Designing an antibody Fv against the bacterial addiction module toxin RelE

Target sequence: MRVIALSTLKACWENNQALMDAREPALAWYRHVQKANWSTPADVKRDFRNASILRDGRVVFNIAGNKYRLVVWINYAYRVVYIRFIGTHAQYDAIDAQTI

Starting binder, with VH and VL each numbered sequentially: VH: QVQLQQSDAELVKPGASVKISCKASGYGSTIVEIHWAKQKPEQGLEWIGYINEVLGLIKYNEKFKGKATLTADKSSSTAYMQLNSLTSEDSAVYFCKRWFIDHWGQGTTLTVSS VL: DIQMTQSPASLSVSVGETVTITCRASENIGYDLAWYQQKQGKSPQLLVYAADALADGVPSRFSGSGSGTQYSLKINSLQSEDFGSYYCQHNYDYPFTFGGGTRLEIK

Predicted structure:
């Protein structure tokens, strides 16, 4: 999959040392998804069993166990995974994953 | 679909300050991240920076540090850009947008004239 | 800063022709590139994201291509509504710079 963009992942821990433990798990997710070939939400669930499948190509991943949430929008036809948000569980409670 | 409504055109004198607003409305209108761009007809588009209120992040293009100040108000779903010490070089159309795949605001024309 | 070199700066063409606009990045930006169309007096509109993904409602005569440092926007069989300005922008790293733009005029 083509993951857009690495800059969005880096923003989670950039200039915030308290969130630096997101860095390695998020980069591992990024590298895995770049090599993945997802055609359906079931493919996503097969790779990430704890992922939440929402409507309209939206998916929520858990990063670093349950500490961080990563919201994406997936266009399966173009093999694009577009990162909409990454943050702590508390920060995730302030957004709407379906519409962000 | 989220819509972005910008404040009206401004006519201001050199040395003044102006505050341009960008209000999100529609389904899922919570503001998380807003980008700003400047456009002069002869110079094209310039990225000014963004604010992410949820992550507490503000990034500026170095060219606009000290010129632009980005803020946001979650309760009103509105982002703001203040432009300080205005000169004729600041006369432009200013746009906001949420993300690269989202629609742009309609633009705010700033005219700095004596 | 990553510089985006867009060419040509302007182009005068006839309806029905095929047009190619290019952007070159000063360093590898992968697929982190979008193309925008802007008609006079209007806001920019997304044509392409992720280098080659066509935005919803964009006619299939538009296509994006490229990766790494070289990108192209192609317009097959140009229509009268296609004239205006075109911009690329990357979102690989800060600042998210634009190309200098291409003004497309009908001859």
């Amino acid at each position: 999959m083509r993951v857009i963009a690495l800059s969005t992942l880096k923003a989670c821990w950039e200039n915030n040392q308290a969130l630096m433990d997101a860095r390695e798990p998020a980069l591992a997710w990024y590298r895995h998804v770049q090599k993945a070939n997802w055609s359906t939400p079931a493919d996503v669930k097969r790779d990430f069993r704890n992922a939440s499948i929402l409507r309209d190509g939206r998916v929520v991943f858990n990063i670093a166990g349950n500490k961080y949430r990563l919201v994406v929008w997936i266009n399966y036809a173009y093999r694009v995974v577009y990162i909409r948000f990454i943050g702590t569980h508390a920060q995730y409670d302030a957004i709407d994953a379906q519409t962000i | 679909q989220v819509q972005l409504q910008q404040s009206d055109a401004e006519l201001v004198k050199p040395g003044a300050s102006v505050k341009i607003s960008c209000k999100a409305s529609g389904y899922g209108s919570t503001i998380v991240e807003i980008h700003w761009a400047k456009q002069k007809p002869e110079q094209g588009l310039e990225w000014i920076g963004y604010i992410n209120e949820v992550l507490g992040l503000i990034k500026y293009n170095e060219k606009f540090k000290g010129k632009a100040t980005l803020t946001a108000d979650k309760s009103s779903s509105t982002a703001y850009m203040q432009l300080n010490s205005l000169t004729s070089e600041d006369s432009a159309v200013y746009f906001c947008k949420r993300w690269f795949i989202d629609h742009w605001g309609q633009g705010t024309t700033l005219t700095v004239s004596s | 800063d990553i510089q985006m070199t867009q060419s040509p700066a302007s182009l005068s063409v006839s309806v029905g022709e095929t047009v190619t606009i290019t952007c070159r990045a000063s360093e590898n930006i992968g697929y982190d590139l979008a193309w925008y169309q802007q008609k006079q007096g209007k806001s920019p509109q997304l044509l392409v994201y992720a280098a080659d993904a066509l935005a919803d409602g964009v006619p299939s005569r538009f296509s994006g291509s490229g990766s790494g440092t070289q990108y192209s926007l192609k317009i097959n069989s140009l229509q009268s509504e296609d004239f205006g300005s075109y911009y690329c922008q990357h979102n690989y790293d800060y600042p998210f710079t634009f190309g200098g733009g291409t003004r497309l005029e009908i001859k």

All structures and outcomes described here are computed predictions that no measurement has verified.

1. My guess is that VH Ile101Gln/VL Leu54Asp weakens predicted binding relative to the template, meaning the best design so far, here the starting one. VH Ile101 lies against target Trp73 and Tyr82, whereas glutamine keeps only Trp73. VL Asp54 loses a backbone hydrogen bond to target Tyr78. Either loss could matter.

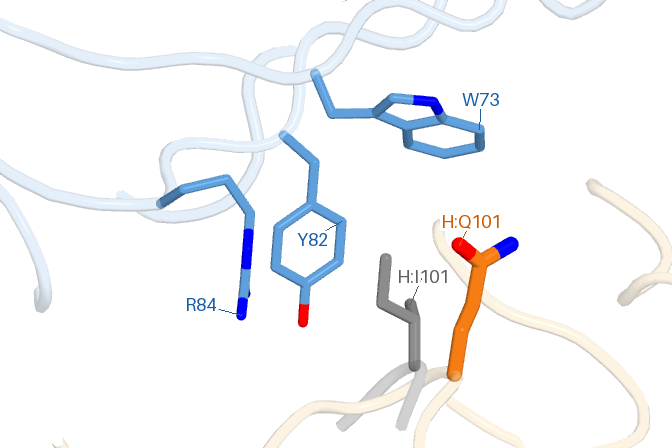
VH Ile101Gln, with the old side chain gray, the new one orange, and target Trp73, Tyr82 and Arg84 blue. These views use one predicted model apiece and draw its polar contacts as dashes; a bond that most other predictions lack is treated as absent in the text.

2. The VH Tyr27Asn/Ile101Gln variant may well bind less tightly than the template, the model suggests. VH Asn27 gives up tyrosine's contact with target Thr99, and VH Gln101 only grazes target Trp73. A polar amide probably suits this aromatic patch poorly, although neither trial tests it alone.

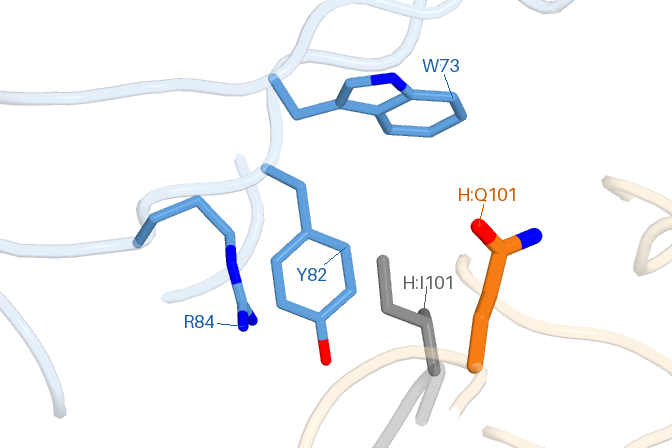
VH Ile101Gln beside target Trp73, Tyr82 and Arg84.

3. VH Tyr27Leu/Val32Leu with VL Tyr31Val/Phe96Trp appears to impair modelled binding. VH Leu27 loses target Thr99, and VH Leu32 trades target Ile95 for Phe85, which VH Val54 no longer contacts. VL Val31 still meets target Arg2, but VL Trp96 has less contact with target Ser7 than phenylalanine had. Extra bulk need not improve packing.

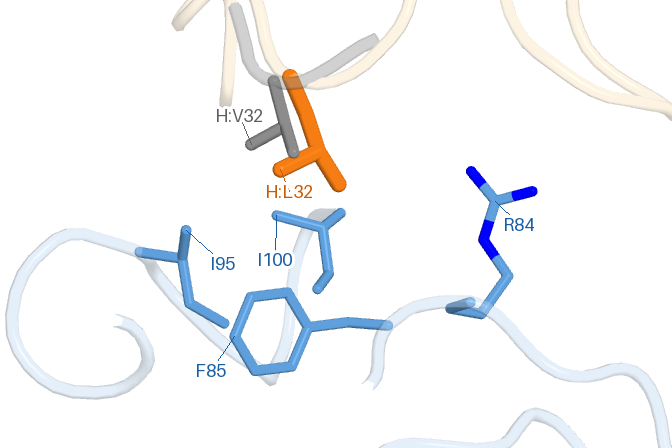
VH Val32Leu among target Arg84, Phe85, Ile95 and Ile100.

4. For the mutant VH Tyr27Asn/Gly28His with VL Asp32Phe/Ala50Leu, predicted binding is greatly diminished. The variant cannot be placed reliably, so its contacts are unknown. In the template, VL Ala50 sits against target Ile4 and Val80, and VL Asp32 against target Ala5; larger side chains may not fit there.

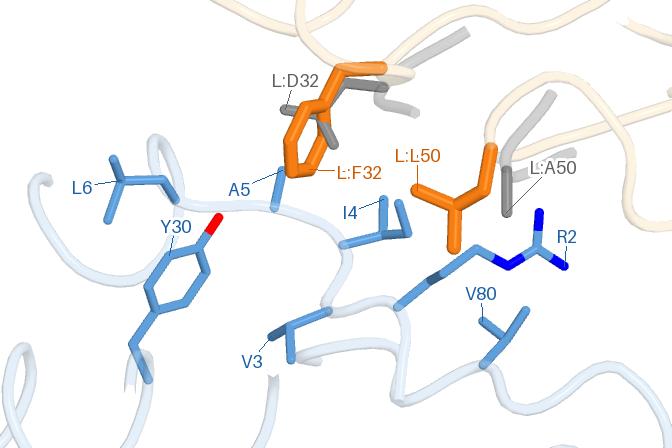
VL Asp32Phe/Ala50Leu laid onto the template's pose, near target Arg2, Ile4, Ala5 and Val80.

5. Introduced into the binder, VH Phe100Leu/VL Ala53Gln gives a predicted affinity that is severely compromised. Beforehand, VL Ala53 rests on target Tyr78 and VH Phe100 brushes target Tyr82. No dependable arrangement emerges for the variant, so contacts cannot show which change is responsible.

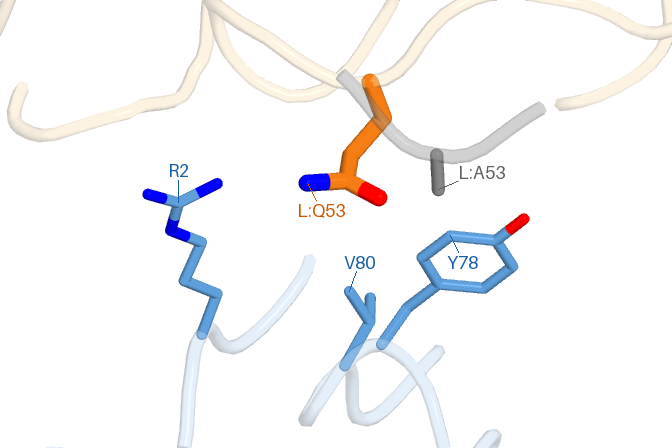
VL Ala53Gln with target Arg2, Tyr78 and Val80.

6. Computed for VH Thr30Asn/Phe100Gly: tighter binding to the target. Both positions make only marginal contact before and after, and the gains lie elsewhere. VH Trp99 adds packing with target Ala5 and a hydrogen bond to the backbone of target Ile83, while VH Leu55 reaches target Gln91. A small, flexible glycine in CDR-H3 may let the adjacent tryptophan settle more closely. Both changes enter the template.

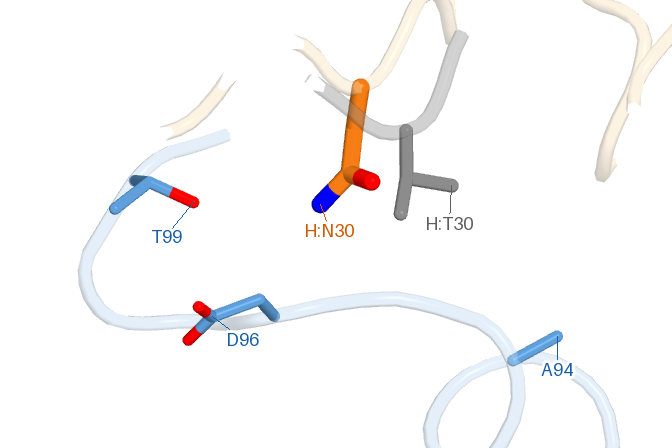
VH Thr30Asn near target Ala94, Asp96 and Thr99.

7. I expect that VH Val32Pro/Gly100Phe weakens binding. Proline keeps target Ile100 but loses Ile95. The restored phenylalanine contacts target Ile4 and Tyr82, yet VH Trp99 loses both interactions it had just acquired. This supports the idea that a ring here hinders its neighbour, though proline may share the blame.

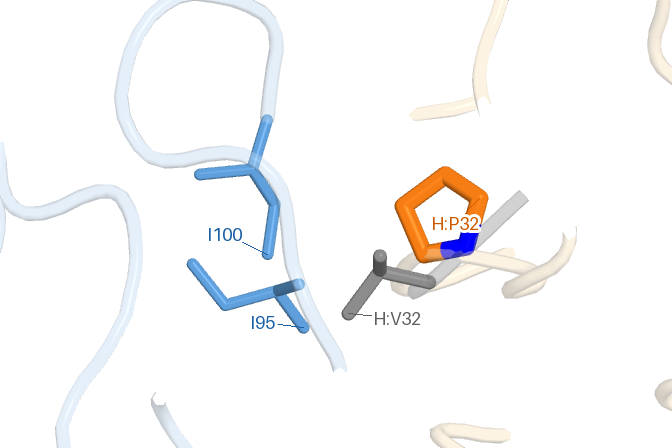
VH Val32Pro beside target Ile95 and Ile100.

8. The VH Trp99Val/Asp102Glu variant is predicted to bind less tightly than the template. Tryptophan lies against target Ala5 and Tyr82 and hydrogen-bonds with Ile83 and Arg84. Valine, lacking the broad ring and its NH donor, keeps none of this. VH Glu102 also loses aspartate's faint contact with target Arg84.

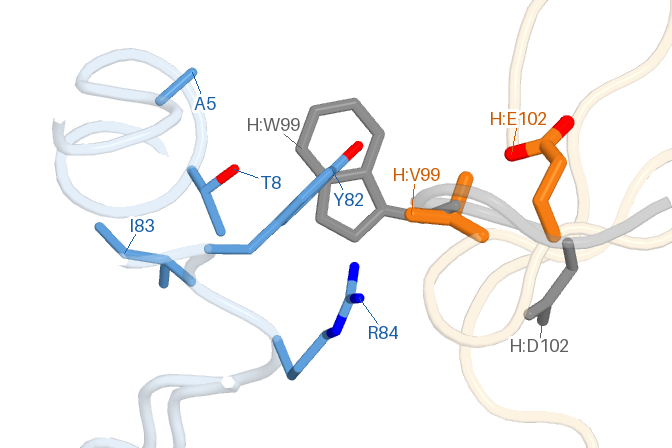
VH Trp99Val/Asp102Glu with target Ala5, Tyr82, Ile83 and Arg84.

9. VH Leu57Ile/VL Gly30Glu appears to improve modelled binding. VH Ile57 meets target Ala11 and Asn15 just as leucine did. VL Gly30 had no lasting contact, whereas glutamate reaches target Tyr30 and Gln34, both able to donate hydrogen bonds to its carboxylate. These new bonds are the likelier cause, though VL Tyr92 also gains packing with target Leu6. Both changes are carried forward.

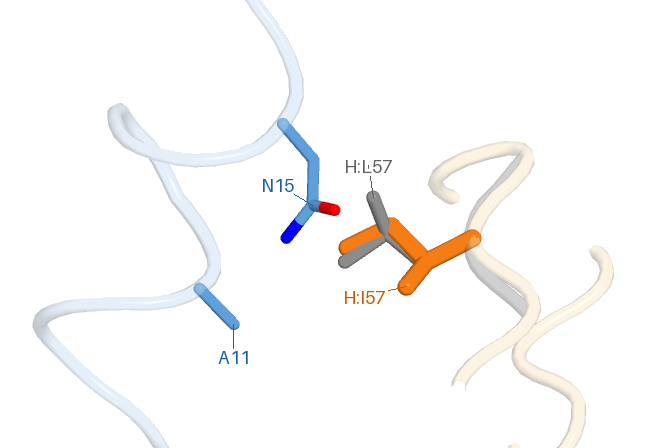
VH Leu57Ile beside target Ala11 and Asn15.

10. For the mutant VL Asn91Gly/Asp93Glu, predicted binding is diminished. VL position 91 loses its backbone hydrogen bond to target Ser7, although VL Tyr92 gains one, and VL position 93 stays peripheral. The cost may be indirect, since VH Trp99 loses its packing with target Ala5 and Tyr82.

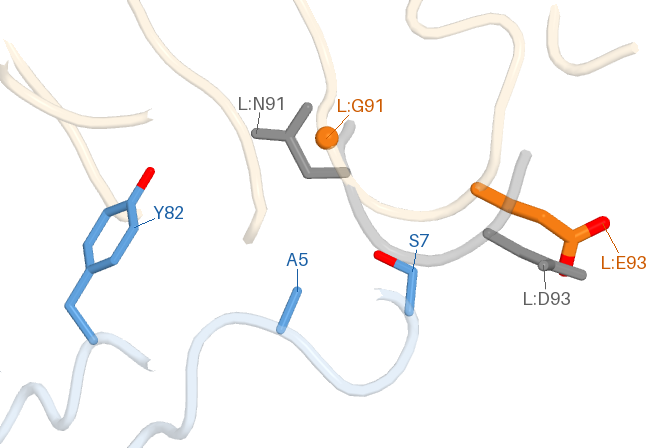
VL Asn91Gly/Asp93Glu with target Ala5, Ser7 and Tyr82.

11. Introduced into the template, VH Leu55Phe/VL Glu30Asp sharply lowers computed affinity. Leucine lies on target Phe85 and Gln91, but the larger ring shifts to Cys12, Leu19, Ile86 and Gly87, and VH Val54 loses target Ile95. VL Asp30, one methylene shorter than glutamate, still bonds to target Gln34 but misses Tyr30. Preserving charge does not preserve reach.

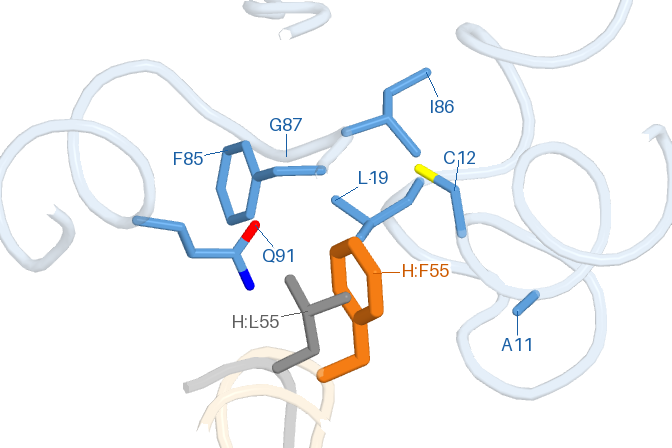
VH Leu55Phe among target Cys12, Leu19, Phe85, Ile86, Gly87 and Gln91.

12. Computed for VH Leu55Glu/Ile101Met: much weaker binding. The model finds no trustworthy placement for this variant. The old side chains lie against target rings, leucine on Phe85 and isoleucine on Trp73 and Tyr82. Burying a charge beside target Phe85 is plausibly costly, but methionine's share is unknown.

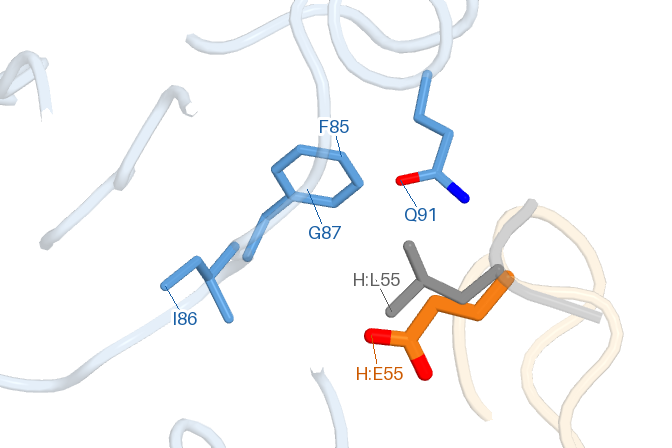
VH Leu55Glu laid onto the template's pose, near target Phe85, Ile86, Gly87 and Gln91.

13. My prediction is that VH Lys59Tyr/VL Tyr49Leu greatly weakens binding. VL Tyr49, a framework residue, covers target Trp73, Val80 and Tyr82 and hydrogen-bonds to Asn75. Leucine, with neither ring nor hydroxyl, retains only Tyr82, and VH Trp99 also loses contacts. VH Tyr59 forfeits just a glancing contact with target Asn15, so the VL change probably matters more.

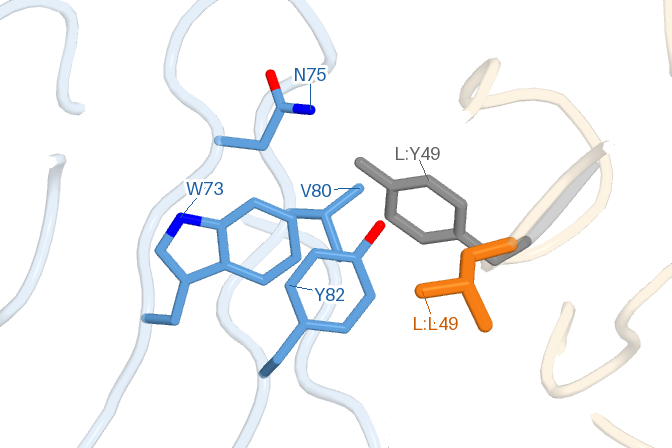
VL Tyr49Leu with target Trp73, Asn75, Val80 and Tyr82.

14. The VH Tyr27Ile/Leu55Tyr variant is expected to bind far less tightly than the template. VH Ile27 only skims target Thr99. VH Tyr55 leaves target Phe85 and Gln91 for Ala11, Cys12 and Ile86, even hydrogen-bonding to the Ile86 backbone, while VH Val54 and Trp99 lose contacts. As with phenylalanine, a ring here seems to find new partners at the expense of the surrounding fit.

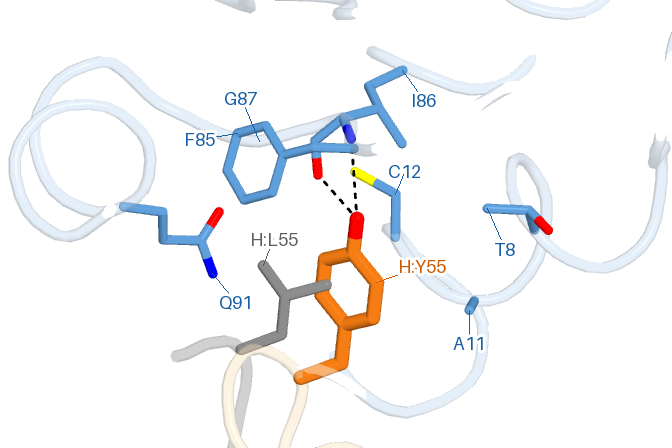
VH Leu55Tyr among target Ala11, Cys12, Phe85, Ile86 and Gln91.

15. VL Glu30Ile/Asp32Pro appears to impair predicted binding. Isoleucine cannot form glutamate's hydrogen bonds to target Tyr30 and Gln34. Proline keeps the contact with target Ile4, and VL Tyr31 gains contacts with target Val3 and Ile4, but VL Asn91 loses its bond to target Ser7. The gains apparently do not cover the losses.

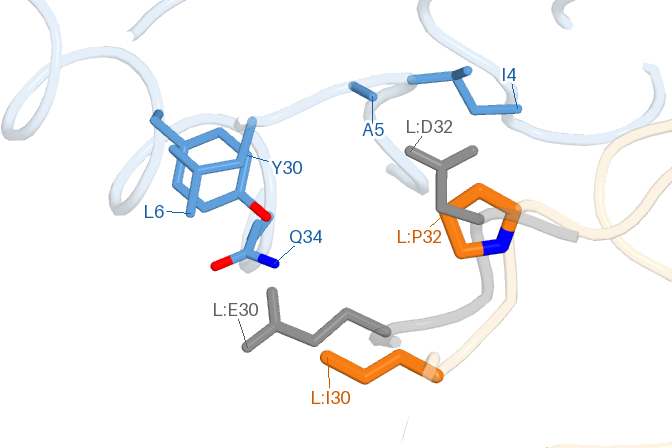
VL Glu30Ile/Asp32Pro with target Ile4, Tyr30 and Gln34.

16. For the mutant VH Arg98Tyr/Trp99Leu with VL Ala51Gln/Leu54Ile, computed binding is greatly diminished. VH Tyr98 loses arginine's hydrogen bond to the backbone of target Thr99. VH Leu99 meets target Arg84 and Ile100 but makes neither of tryptophan's hydrogen bonds. New contacts from VL Gln51 to target Arg2 and VL Ile54 to target Tyr78 do not compensate.

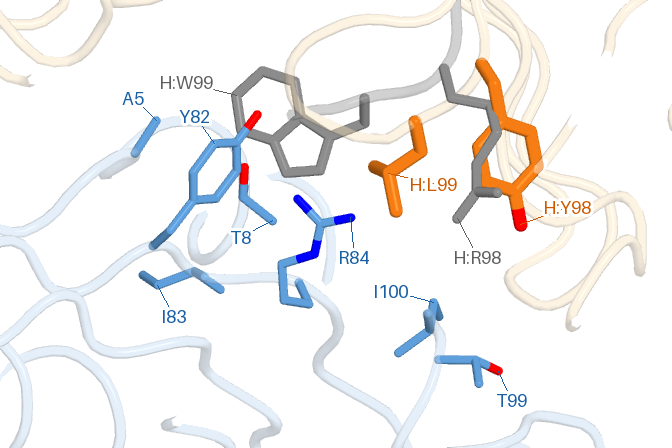
VH Arg98Tyr/Trp99Leu with target Tyr82, Ile83, Arg84, Thr99 and Ile100.

17. Introduced together, VH Ile57Leu/Trp99His/Gly100Phe and VL Asn91Gly give a lower predicted affinity. VH Leu57 keeps the same partners. Histidine preserves contact with target Tyr82 and Arg84, but the smaller ring misses Ala5 and the Ile83 backbone. VH Phe100 now leans on target Tyr82, while VL Gly91 again loses the bond to target Ser7. No single cause can be isolated.

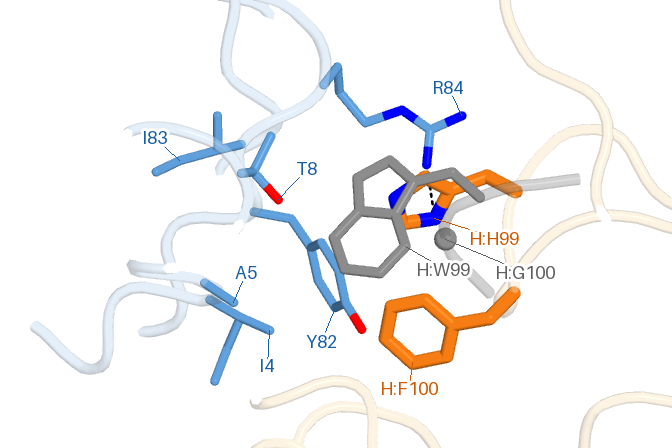
VH Trp99His/Gly100Phe with target Ala5, Tyr82, Ile83 and Arg84.

18. Computed for VH Ser29Ala/Ile101Leu with VL Asp93Glu/Tyr94Phe: tighter binding. VH Leu101 keeps the hydrophobic contact with target Trp73 and Tyr82, VH Ala29 stays clear of the target, VL Glu93 remains marginal, and VL Phe94 loses tyrosine's contact with target Ser7. These contacts hardly explain the gain. It may arise elsewhere: VL Tyr92 forms a backbone-to-backbone hydrogen bond with target Ser7, and VH Arg98 no longer sits near the like charge of target Arg84. All four changes are kept.

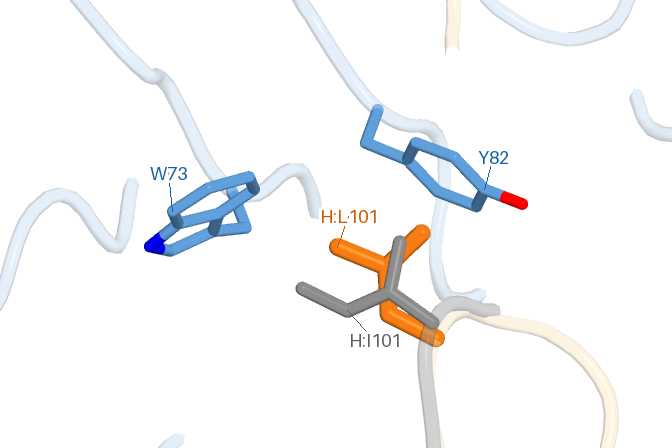
VH Ile101Leu beside target Trp73 and Tyr82.

The best design is that of trial 18, predicted to bind far better than the start. It combines VH Ser29Ala/Thr30Asn/Leu57Ile/Phe100Gly/Ile101Leu with VL Gly30Glu/Asp93Glu/Tyr94Phe.

Final sequence: VH: QVQLQQSDAELVKPGASVKISCKASGYGANIVEIHWAKQKPEQGLEWIGYINEVLGIIKYNEKFKGKATLTADKSSSTAYMQLNSLTSEDSAVYFCKRWGLDHWGQGTTLTVSS VL: DIQMTQSPASLSVSVGETVTITCRASENIEYDLAWYQQKQGKSPQLLVYAADALADGVPSRFSGSGSGTQYSLKINSLQSEDFGSYYCQHNYEFPFTFGGGTRLEIK

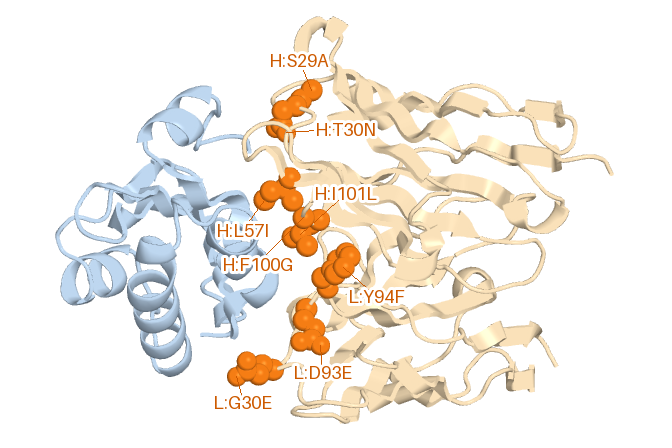
The final complex, with the target pale blue, the binder pale orange and the side chains that differ from the start as orange spheres.

The predictions favor a binder built on two aromatic residues. VH Trp99 spans target Ile4, Ala5, Tyr82 and Arg84 and bonds to the Ile83 backbone, apparently helped by glycine at VH 100. VL Tyr49 covers target Trp73, Val80 and Tyr82 and bonds to Asn75.

Around them, they favor branched aliphatic side chains: leucine or isoleucine at VH 101 against target Trp73 and Tyr82, valine at VH 32 and 54 against target Ile95, and leucine at VH 55 against target Phe85. Glutamate at VL 30 has the length to reach target Tyr30 and Gln34, while the backbone of VL Asn91 and Tyr92 holds target Ser7. Tyrosine at VH 27 and alanine at VL 50 and 53 also seem worth keeping.

They disfavor a ring or an acid at VH 55, smaller residues at VH 99 or VL 49, glutamine at VH 101, glycine at VL 91, and a shorter or nonpolar side chain at VL 30. Because every trial combines changes, each of these preferences remains an inference.